Researcher: How can a small protein grip a surface where aromatic rings, which favor burial, lie among charged side chains and backbone groups that need polar partners once water is displaced? That is the problem at this site on a bacterial YdhG-like domain-containing protein.

The target sequence is: MAKTENKTQPTEQDVASFLQQVEPAQKLEDCQQILNMMKKATGAEPKMWGGSIIGFGEYHYQYASGHEGDWFLTGFSPRKQNISVYIMAGFKRYEELMAQLGKYKTGKSCLYINKLEDVDKAVLEELIKLSARYVEENQSGC

The starting design, a 66-residue minibinder, is: MSLETLKKKVLKWVKKQNVDWFVEKNGYWVLTKKGEKVYDKVEKMFEKEGYPKHYNEFFSEFLDNQ

Backbone model:
Amino acid sequence: MAKTENKTQPTEQDVASFLQQVEPAQKLEDCQQILNMMKKATGAEPKMWGGSIIGFGEYHYQYASGHEGDWFLTGFSPRKQNISVYIMAGFKRYEELMAQLGKYKTGKSCLYINKLEDVDKAVLEELIKLSARYVEENQSGC
Amino acid sequence: MSLETLKKKVLKWVKKQNVDWFVEKNGYWVLTKKGEKVYDKVEKMFEKEGYPKHYNEFFSEFLDNQ
């Protein structure tokens, strides 16, 4: 089967310039703390993935269909009403942490929080670290 | 097709499903059963078109606008 190239790649767009536009000031502060957690968890500098995702690290995925490409280990997007936190290992293996995390909503691998004070920061940091490590070690994620 | 065109088509389809997205269980908010089914279908739509990772970004943006 012919390989299909992934069109989303990390860009050299300035993460600091993107974050400067985040309002209000408390959301920007929340984003900086999340950025620091992810940088620590991955050992990677932040990069823009597409127009709105600040991603950390890289792994290569390959689907049985022949689709392949690079993706981030973890990342986040400041949104208008929330902050999306990408937990690429998913949540099934972290049920105890999820029960202690605080106030949030989940999709399949994206955690939605209104503000950082709604969650336990130490629990969130542990979740980010464990998920990023799992994805890196398995070269696989959601 | 392009990712942007795909996002627009998926958005139209998702809106027609009229999903009540979240229910509280065990102290936190998770997708409803209908939400899970729609999420799974969207994931497959993105994968089929060559964008297997992009359904999460789609939903991040979509749910933020709800």
């Amino acid at each position: 089967m012919a390989k299909t190239e992934n069109k989303t790649q990390p860009t050299e767009q300035d993460v600091a310039s993107f974050l400067q536009q985040v309002e209000p000031a408390q959301k920007l502060e929340d984003c900086q703390q999340i950025l620091n957690m992810m940088k620590k968890a991955t050992g990677a500098e932040p990069k823009m993935w597409g127009g709105s995702i600040i991603g950390f690290g890289e792994y290569h995925y390959q689907y049985a269909s022949g689709h392949e490409g690079d993706w981030f280990l973890t990342g986040f997007s400041p949104r208008k009403q929330n902050i999306s936190v990408y937990i690429m290992a998913g949540f099934k293996r972290y049920e105890e942490l999820m029960a202690q995390l605080g106030k949030y909503k989940t999709g399949k691998s994206c955690l939605y929080i209104n503000k950082l004070e709604d969650v336990d920061k130490a629990v969130l940091e542990e979740l980010i670290k464990l998920s990023a490590r799992y994805v890196e070690e398995n070269q696989s994620g959601c | 097709m392009s990712l942007e065109t795909l996002k627009k088509k998926v958005l139209k389809w998702v809106k027609k499903q009229n999903v009540d997205w979240f229910v509280e269980k065990n102290g936190y908010w998770v997708l409803t059963k209908k939400g899970e089914k729609v999420y799974d279908k969207v994931e497959k739509m993105f994968e089929k078109e060559g964008y297997p990772k992009h359904y999460n970004e789609f939903f991040s943006e979509f749910l933020d606008n709800q």

Modeller: The structures and effects I describe all come from computational prediction of the interface, not from measurement. Each candidate mutates the binder that is the running best at that point and is compared with it.

Researcher: What happens with leucine in place of Glu47, in the binder's second helix?

Modeller: The modelled interface is about as good as before. Leucine keeps the contact with target Tyr63 and the backbone hydrogen bond to target His67, and also rests against that histidine. The acid therefore seems dispensable, but the starting design stays.

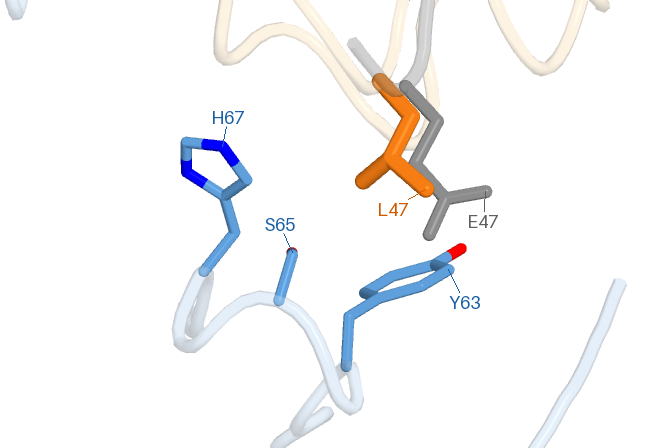
Leucine in place of Glu47, with the old side chain gray, the new one orange, and target Tyr63, Ser65 and His67 blue. Here and below, any dashes link polar atoms that lie close in one sampled model; the text goes by what most predictions agree on, which may be fewer bonds.

Researcher: And proline in place of Lys53, in the third helix?

Modeller: That is a large predicted loss. Lysine lies against target Tyr61, Trp71 and Cys142, and hydrogen-bonds to target Tyr59 and the backbone of Gly141 and Cys142. Proline still touches Tyr61 and Trp71 but has no amino group to donate those bonds, which probably accounts for the cost.

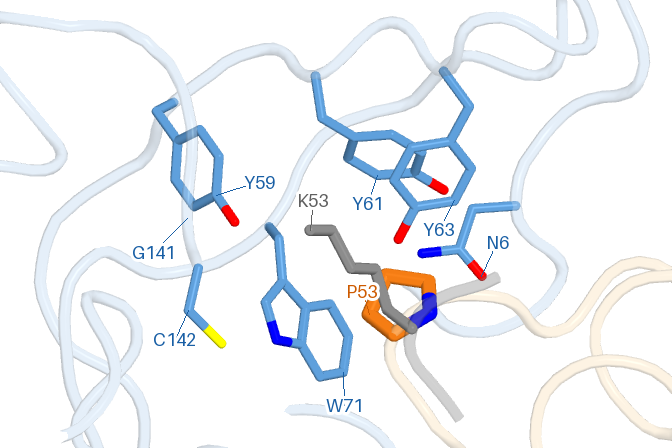
Proline in place of Lys53, with target Tyr59, Tyr61, Trp71, Gly141 and Cys142.

Researcher: What about glycine in place of Lys53?

Modeller: It is expected to hurt. The lysine's hydrogen bonds and nearly all its packing vanish, leaving a glancing contact with target Trp71. Proline fares worse despite touching more, perhaps because it also constrains the backbone.

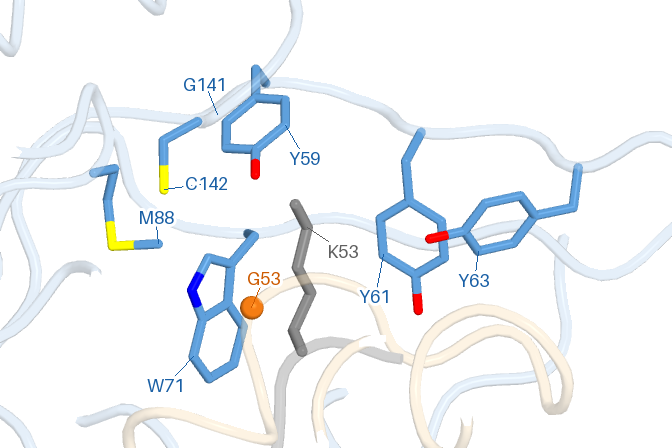
Glycine in place of Lys53, near target Tyr59, Tyr61 and Trp71.

Researcher: Further along that helix, what does lysine in place of Ser60 do?

Modeller: The modelled interface deteriorates sharply. Serine hydrogen-bonds to target Arg79 and Ser84, whereas the mutant cannot be placed reliably. A long, positive side chain may be both crowded and repelled beside the arginine, though that is only an inference.

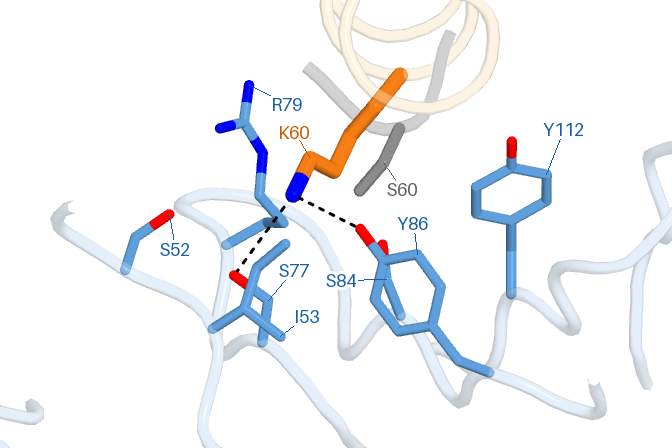
Lysine in place of Ser60, with target Arg79, Ser84 and Tyr86.

Researcher: How does tyrosine in place of Glu47 fare?

Modeller: It is expected to help, and this candidate becomes the running best. Tyrosine keeps the backbone hydrogen bond to target His67, spreads across target Tyr63, Ser65 and His67, and hydrogen-bonds to the serine. A flat ring with a polar tip plausibly suits this partly aromatic patch. Binder Lys53 also gains a bond to target Tyr63, but it does so with leucine too, without benefit.

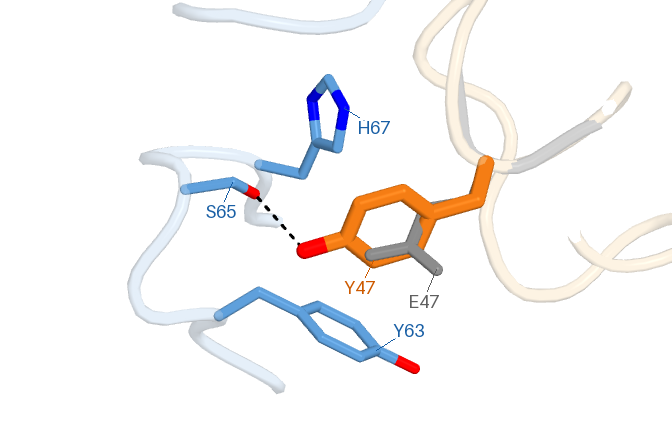
Tyrosine in place of Glu47, beside target Tyr63, Ser65 and His67.

Researcher: What about tryptophan in place of His54, in the third helix?

Modeller: The modelled interface improves, so tryptophan is carried forward along with Tyr47. In the preceding design, histidine leans only on target Trp71. Tryptophan also reaches target Thr8, Gly50 and Ile53, and hydrogen-bonds to the threonine, suggesting that the larger ring fills unused space. Nearby, binder Glu57 gains a salt bridge with target Arg79.

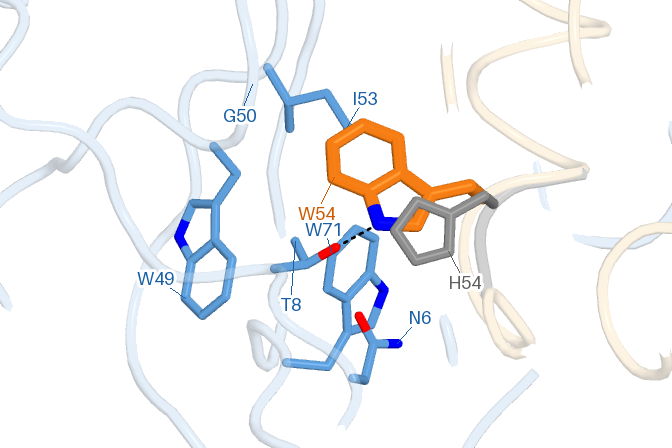
Tryptophan in place of His54, among target Thr8, Gly50, Ile53 and Trp71.

Researcher: Suppose we have threonine in place of Phe22, in the first strand, together with aspartate in place of Tyr51, in a loop?

Modeller: The pair brings a large predicted loss. Beforehand, phenylalanine sits against target Lys105 and Tyr112, while tyrosine only grazes target Asn6. Afterwards there is no trustworthy arrangement of the complex to inspect. Removing two rings could disturb the interface or the binder's fold, and neither mutation can be singled out.

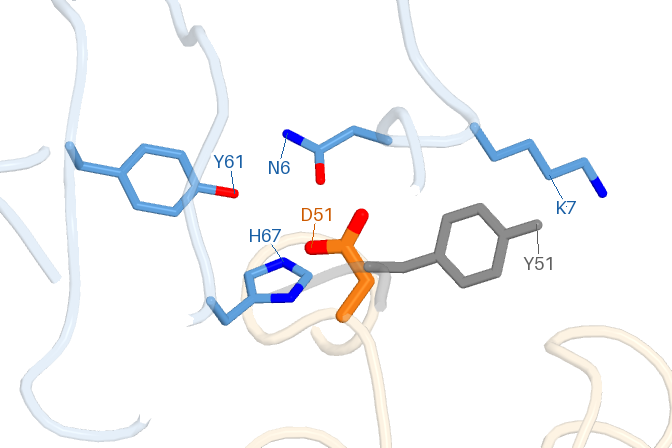
Aspartate in place of Tyr51, with target Asn6, Lys7, Tyr61 and His67.

Researcher: And asparagine in place of Phe22, with aspartate in place of Glu36 in the second helix?

Modeller: Together they are expected to hurt badly. Asparagine trades the ring's packing for a hydrogen bond to the backbone of target Thr106. Aspartate forms a salt bridge with target Lys108, where glutamate has no lasting contact, and binder Trp29 loses a backbone bond to target Tyr104. Both candidates lacking Phe22 suffer, which hints that its ring matters, but neither isolates it.

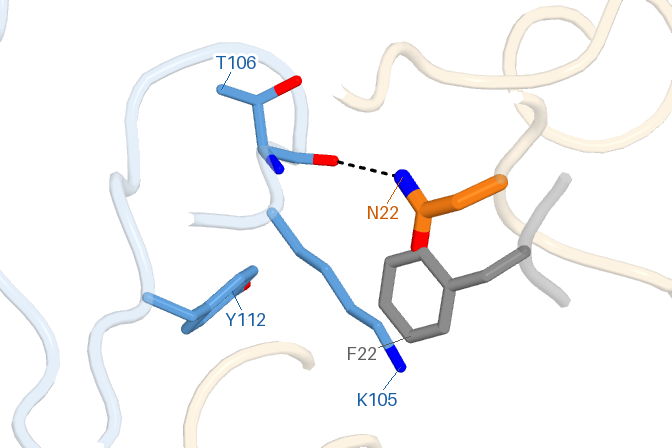
Asparagine in place of Phe22, near target Lys105, Thr106 and Tyr112.

Researcher: What does methionine in place of Phe59 do in the third helix?

Modeller: The modelled interface deteriorates. Phenylalanine hardly meets target Tyr112, while methionine hydrogen-bonds to it through the backbone. Binder Trp54 loses contact with target Ile53, but these small shifts do not clearly explain the result.

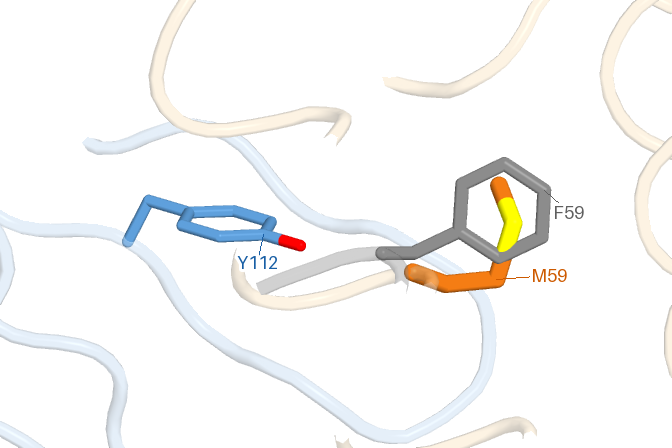
Methionine in place of Phe59, beside target Tyr112.

Researcher: In the second strand, how about phenylalanine in place of Val30?

Modeller: The predicted loss is large. Either residue only brushes target Thr106, but the neighboring binder Trp29 loses its backbone bond to target Tyr104. The bulkier ring may displace the strand, and backbone pairing depends on close alignment.

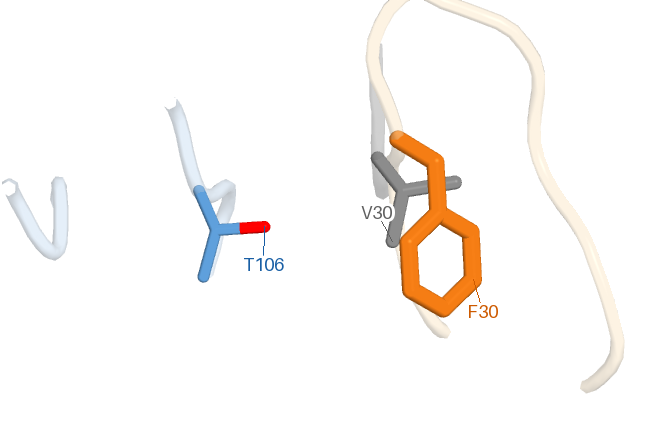
Phenylalanine in place of Val30, beside target Thr106.

Researcher: And methionine in place of Leu63, late in the third helix?

Modeller: Little change is predicted, and leucine stays. Both side chains rest on target Tyr112, which seems to accept either of these similarly sized nonpolar partners.

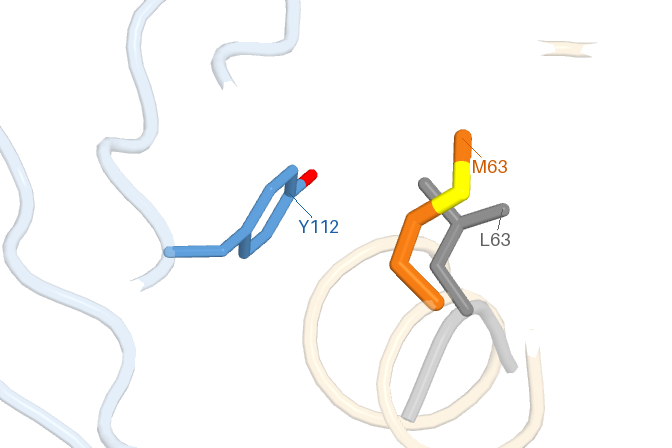
Methionine in place of Leu63, with target Tyr112.

Researcher: Next door, what happens with tyrosine in place of Asp64?

Modeller: It is expected to hurt a great deal. Aspartate hydrogen-bonds to the backbone of the target loop at Lys80, Gln81 and Asn82, and to that asparagine's side chain. Tyrosine gives up these bonds, lying against target Gln81, Asn82, Lys105 and Tyr112 and bonding to Asn114. The new contacts apparently cannot replace a compact carboxylate that engages several loop groups at once.

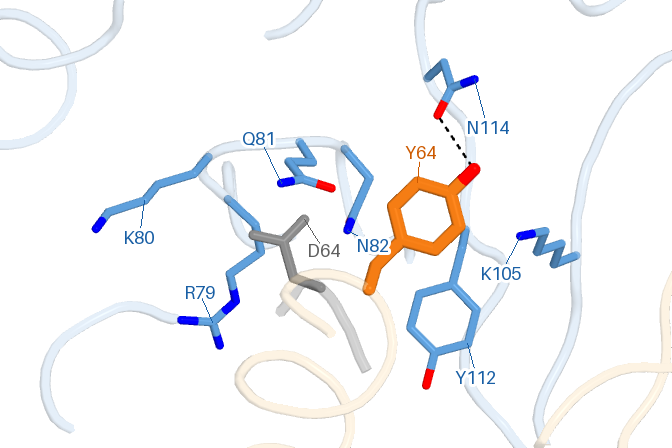
Tyrosine in place of Asp64, with target Lys80, Gln81, Asn82, Tyr112 and Asn114.

Researcher: With Tyr47 and Trp54 now in the binder, how does proline in place of Lys53 fare?

Modeller: Again the modelled interface deteriorates severely. Proline touches target Thr8, Tyr61 and Trp71, but the bonds to target Tyr59, Tyr63, Gly141 and Cys142 disappear. The added packing nearby does not seem to make the lysine expendable.

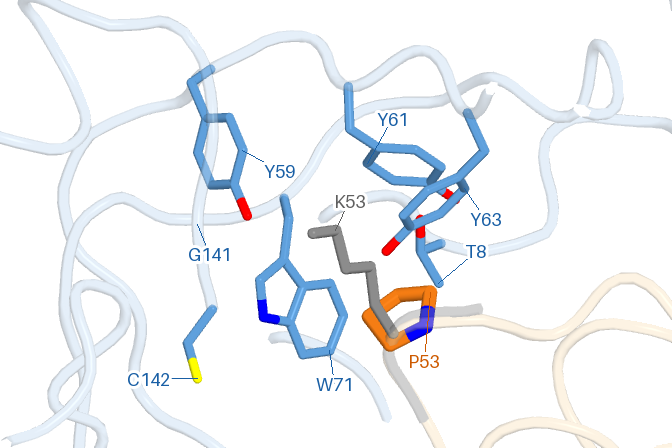
Proline in place of Lys53, among target Thr8, Tyr59, Tyr61, Tyr63 and Trp71.

Researcher: What about tryptophan in place of Tyr47?

Modeller: That gives a predicted loss. Tryptophan retains the contacts with target Tyr63 and His67 but loses those with Ser65, and binder Trp54 slips off target Gly50. The wider ring may fit this patch less comfortably.

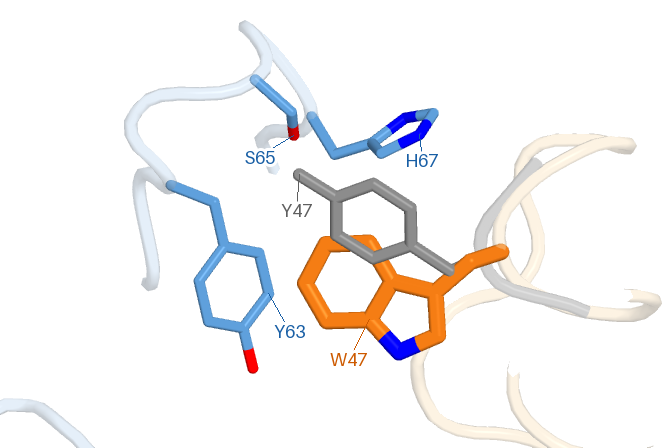
Tryptophan in place of Tyr47, near target Tyr63, Ser65 and His67.

Researcher: And phenylalanine in place of Tyr39, in the second helix, plus isoleucine in place of Asn56, in the third?

Modeller: The combination is expected to hurt. Phenylalanine covers target Gly107 and Lys108 as tyrosine does. Isoleucine keeps the contact with target Tyr86 and adds Met88, but forfeits asparagine's hydrogen bond to target Ser109. That lost bond is a plausible cause, although the two mutations cannot be separated here.

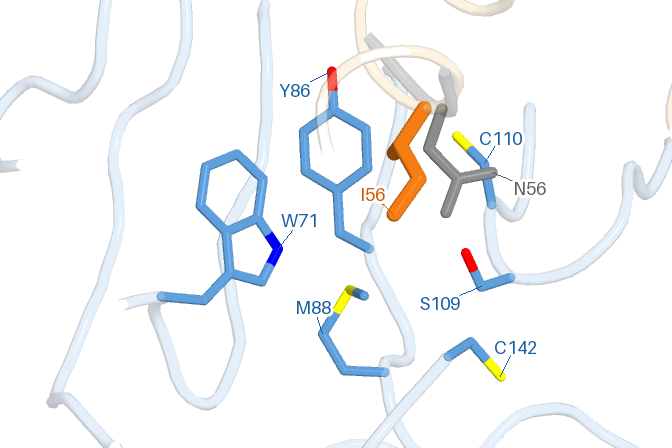
Isoleucine in place of Asn56, with target Tyr86, Met88 and Ser109.

Researcher: What comes of tyrosine in place of Trp29, in the second strand, together with methionine in place of Phe59?

Modeller: A predicted gain, and both mutations enter the running best. Tyrosine preserves the backbone pairing with target Tyr104 and Thr106 and the packing against Lys105, adding a bond from its backbone to Thr106. Methionine again bonds through its backbone to target Tyr112. Elsewhere, binder Tyr39 gains a bond to the backbone of target Lys108, and binder Trp54 reaches target Trp49. Since methionine alone is unfavorable, tyrosine appears to make the difference, but whether it would help without methionine is unknown.

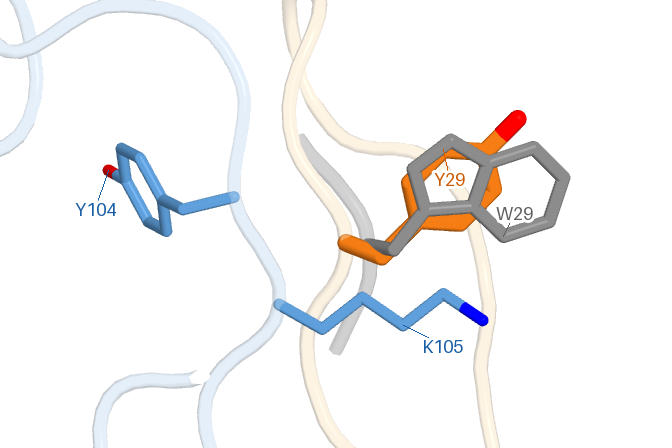
Tyrosine in place of Trp29, beside target Tyr104 and Lys105.

Researcher: How about isoleucine in place of Glu57, in the third helix?

Modeller: The modelled interface deteriorates. Both residues touch target Ile53, and isoleucine adds Trp71 and Tyr86, but glutamate's hydrogen bond to target Ser52 goes. Binder Asn56 and Met59 also lose contacts with target Tyr86 and Tyr112, respectively. The extra nonpolar surface seems not to repay those losses.

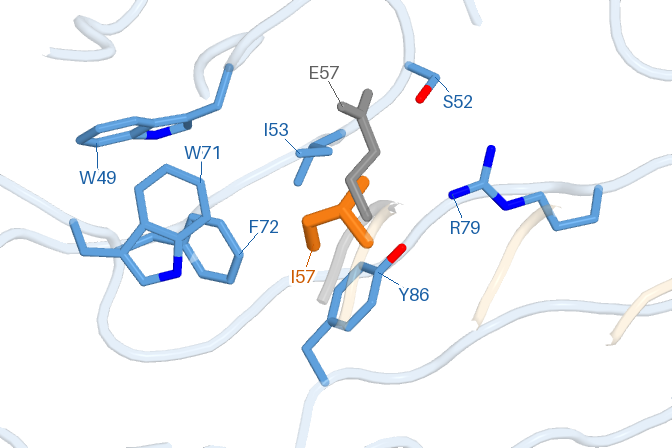
Isoleucine in place of Glu57, among target Ser52, Ile53, Trp71, Arg79 and Tyr86.

Researcher: And leucine in place of Tyr47?

Modeller: The prediction is essentially unchanged, so tyrosine stays. Leucine holds on to target Tyr63 and His67 while dropping Ser65. That serine bond is thus not essential here, and its loss alone is unlikely to explain the tryptophan result. The contacts leave unclear why tyrosine's earlier advantage disappears in this background.

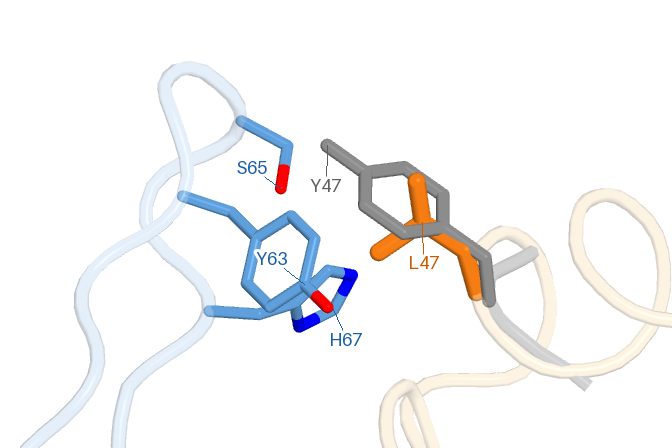
Leucine in place of Tyr47, with target Tyr63, Ser65 and His67.

Researcher: What does isoleucine in place of Tyr55 do in the third helix?

Modeller: It is expected to hurt. Tyrosine reaches target Cys142, whereas isoleucine makes no persistent contact. Binder Tyr39 also loses its contact with target Gly107 and its bond to Lys108, and binder Tyr47 no longer lies against target His67. The ring may therefore help position the second helix.

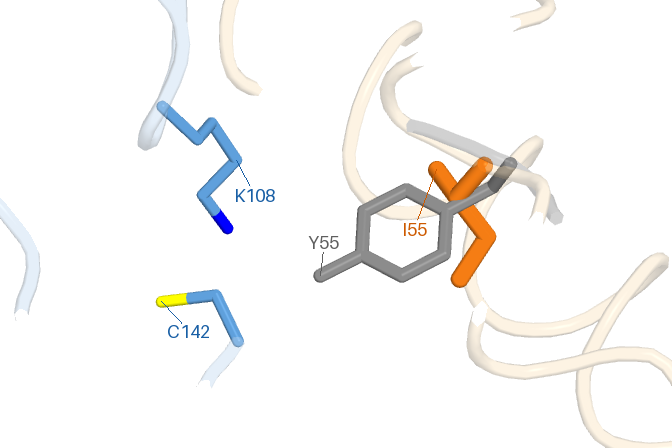
Isoleucine in place of Tyr55, near target Lys108 and Cys142.

Researcher: Which design is best overall?

Modeller: It carries tyrosine in place of Trp29, tyrosine in place of Glu47, tryptophan in place of His54 and methionine in place of Phe59. The predicted gain over the start is large, and the interface is modelled with confidence.

Its sequence is: MSLETLKKKVLKWVKKQNVDWFVEKNGYYVLTKKGEKVYDKVEKMFYKEGYPKWYNEFMSEFLDNQ

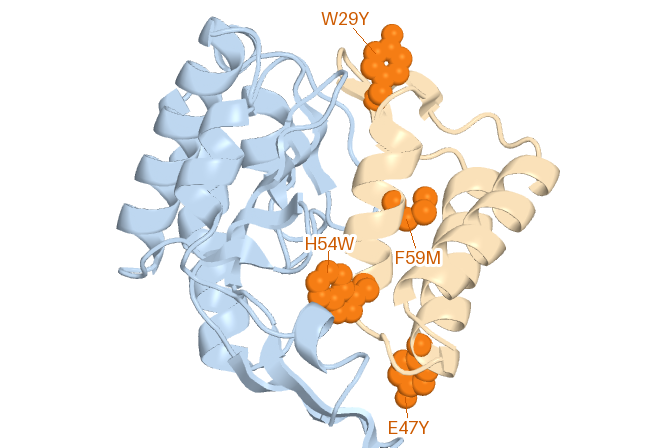
The whole final complex, with the target pale blue, the binder pale orange and the side chains that differ from the start as orange spheres.

Researcher: So what does this target want from a binder?

Modeller: The predictions favor a third helix that combines packing with well-placed polar groups. Binder Lys53 supplies a long chain to lie on the target's aromatic rings and an amino group for hydrogen bonds, while position 54 benefits from a large ring beside target Trp71. Small, polar Ser60 suits the space by target Arg79 and Ser84, and binder Asp64 engages the target loop from Lys80 to Asn82. The binder's Tyr55 and Glu57 are worth keeping, and possibly Asn56.

Elsewhere, they favor a second strand paired with the backbone of target Tyr104 and Thr106, with valine at binder position 30 and tyrosine at 29, accompanied by Met59. A ring at position 22 probably matters too. In the final background, position 47 accepts tyrosine or leucine, and position 63 tolerates methionine as well as leucine in an earlier one.

The predictions argue against proline or glycine at 53, lysine at 60, isoleucine at 55 or 57, tryptophan at 47 and bulky rings at 30 or 64. Added bulk is favored where it extends the packing and preserves the existing hydrogen bonds, and tends to be costly where it displaces them.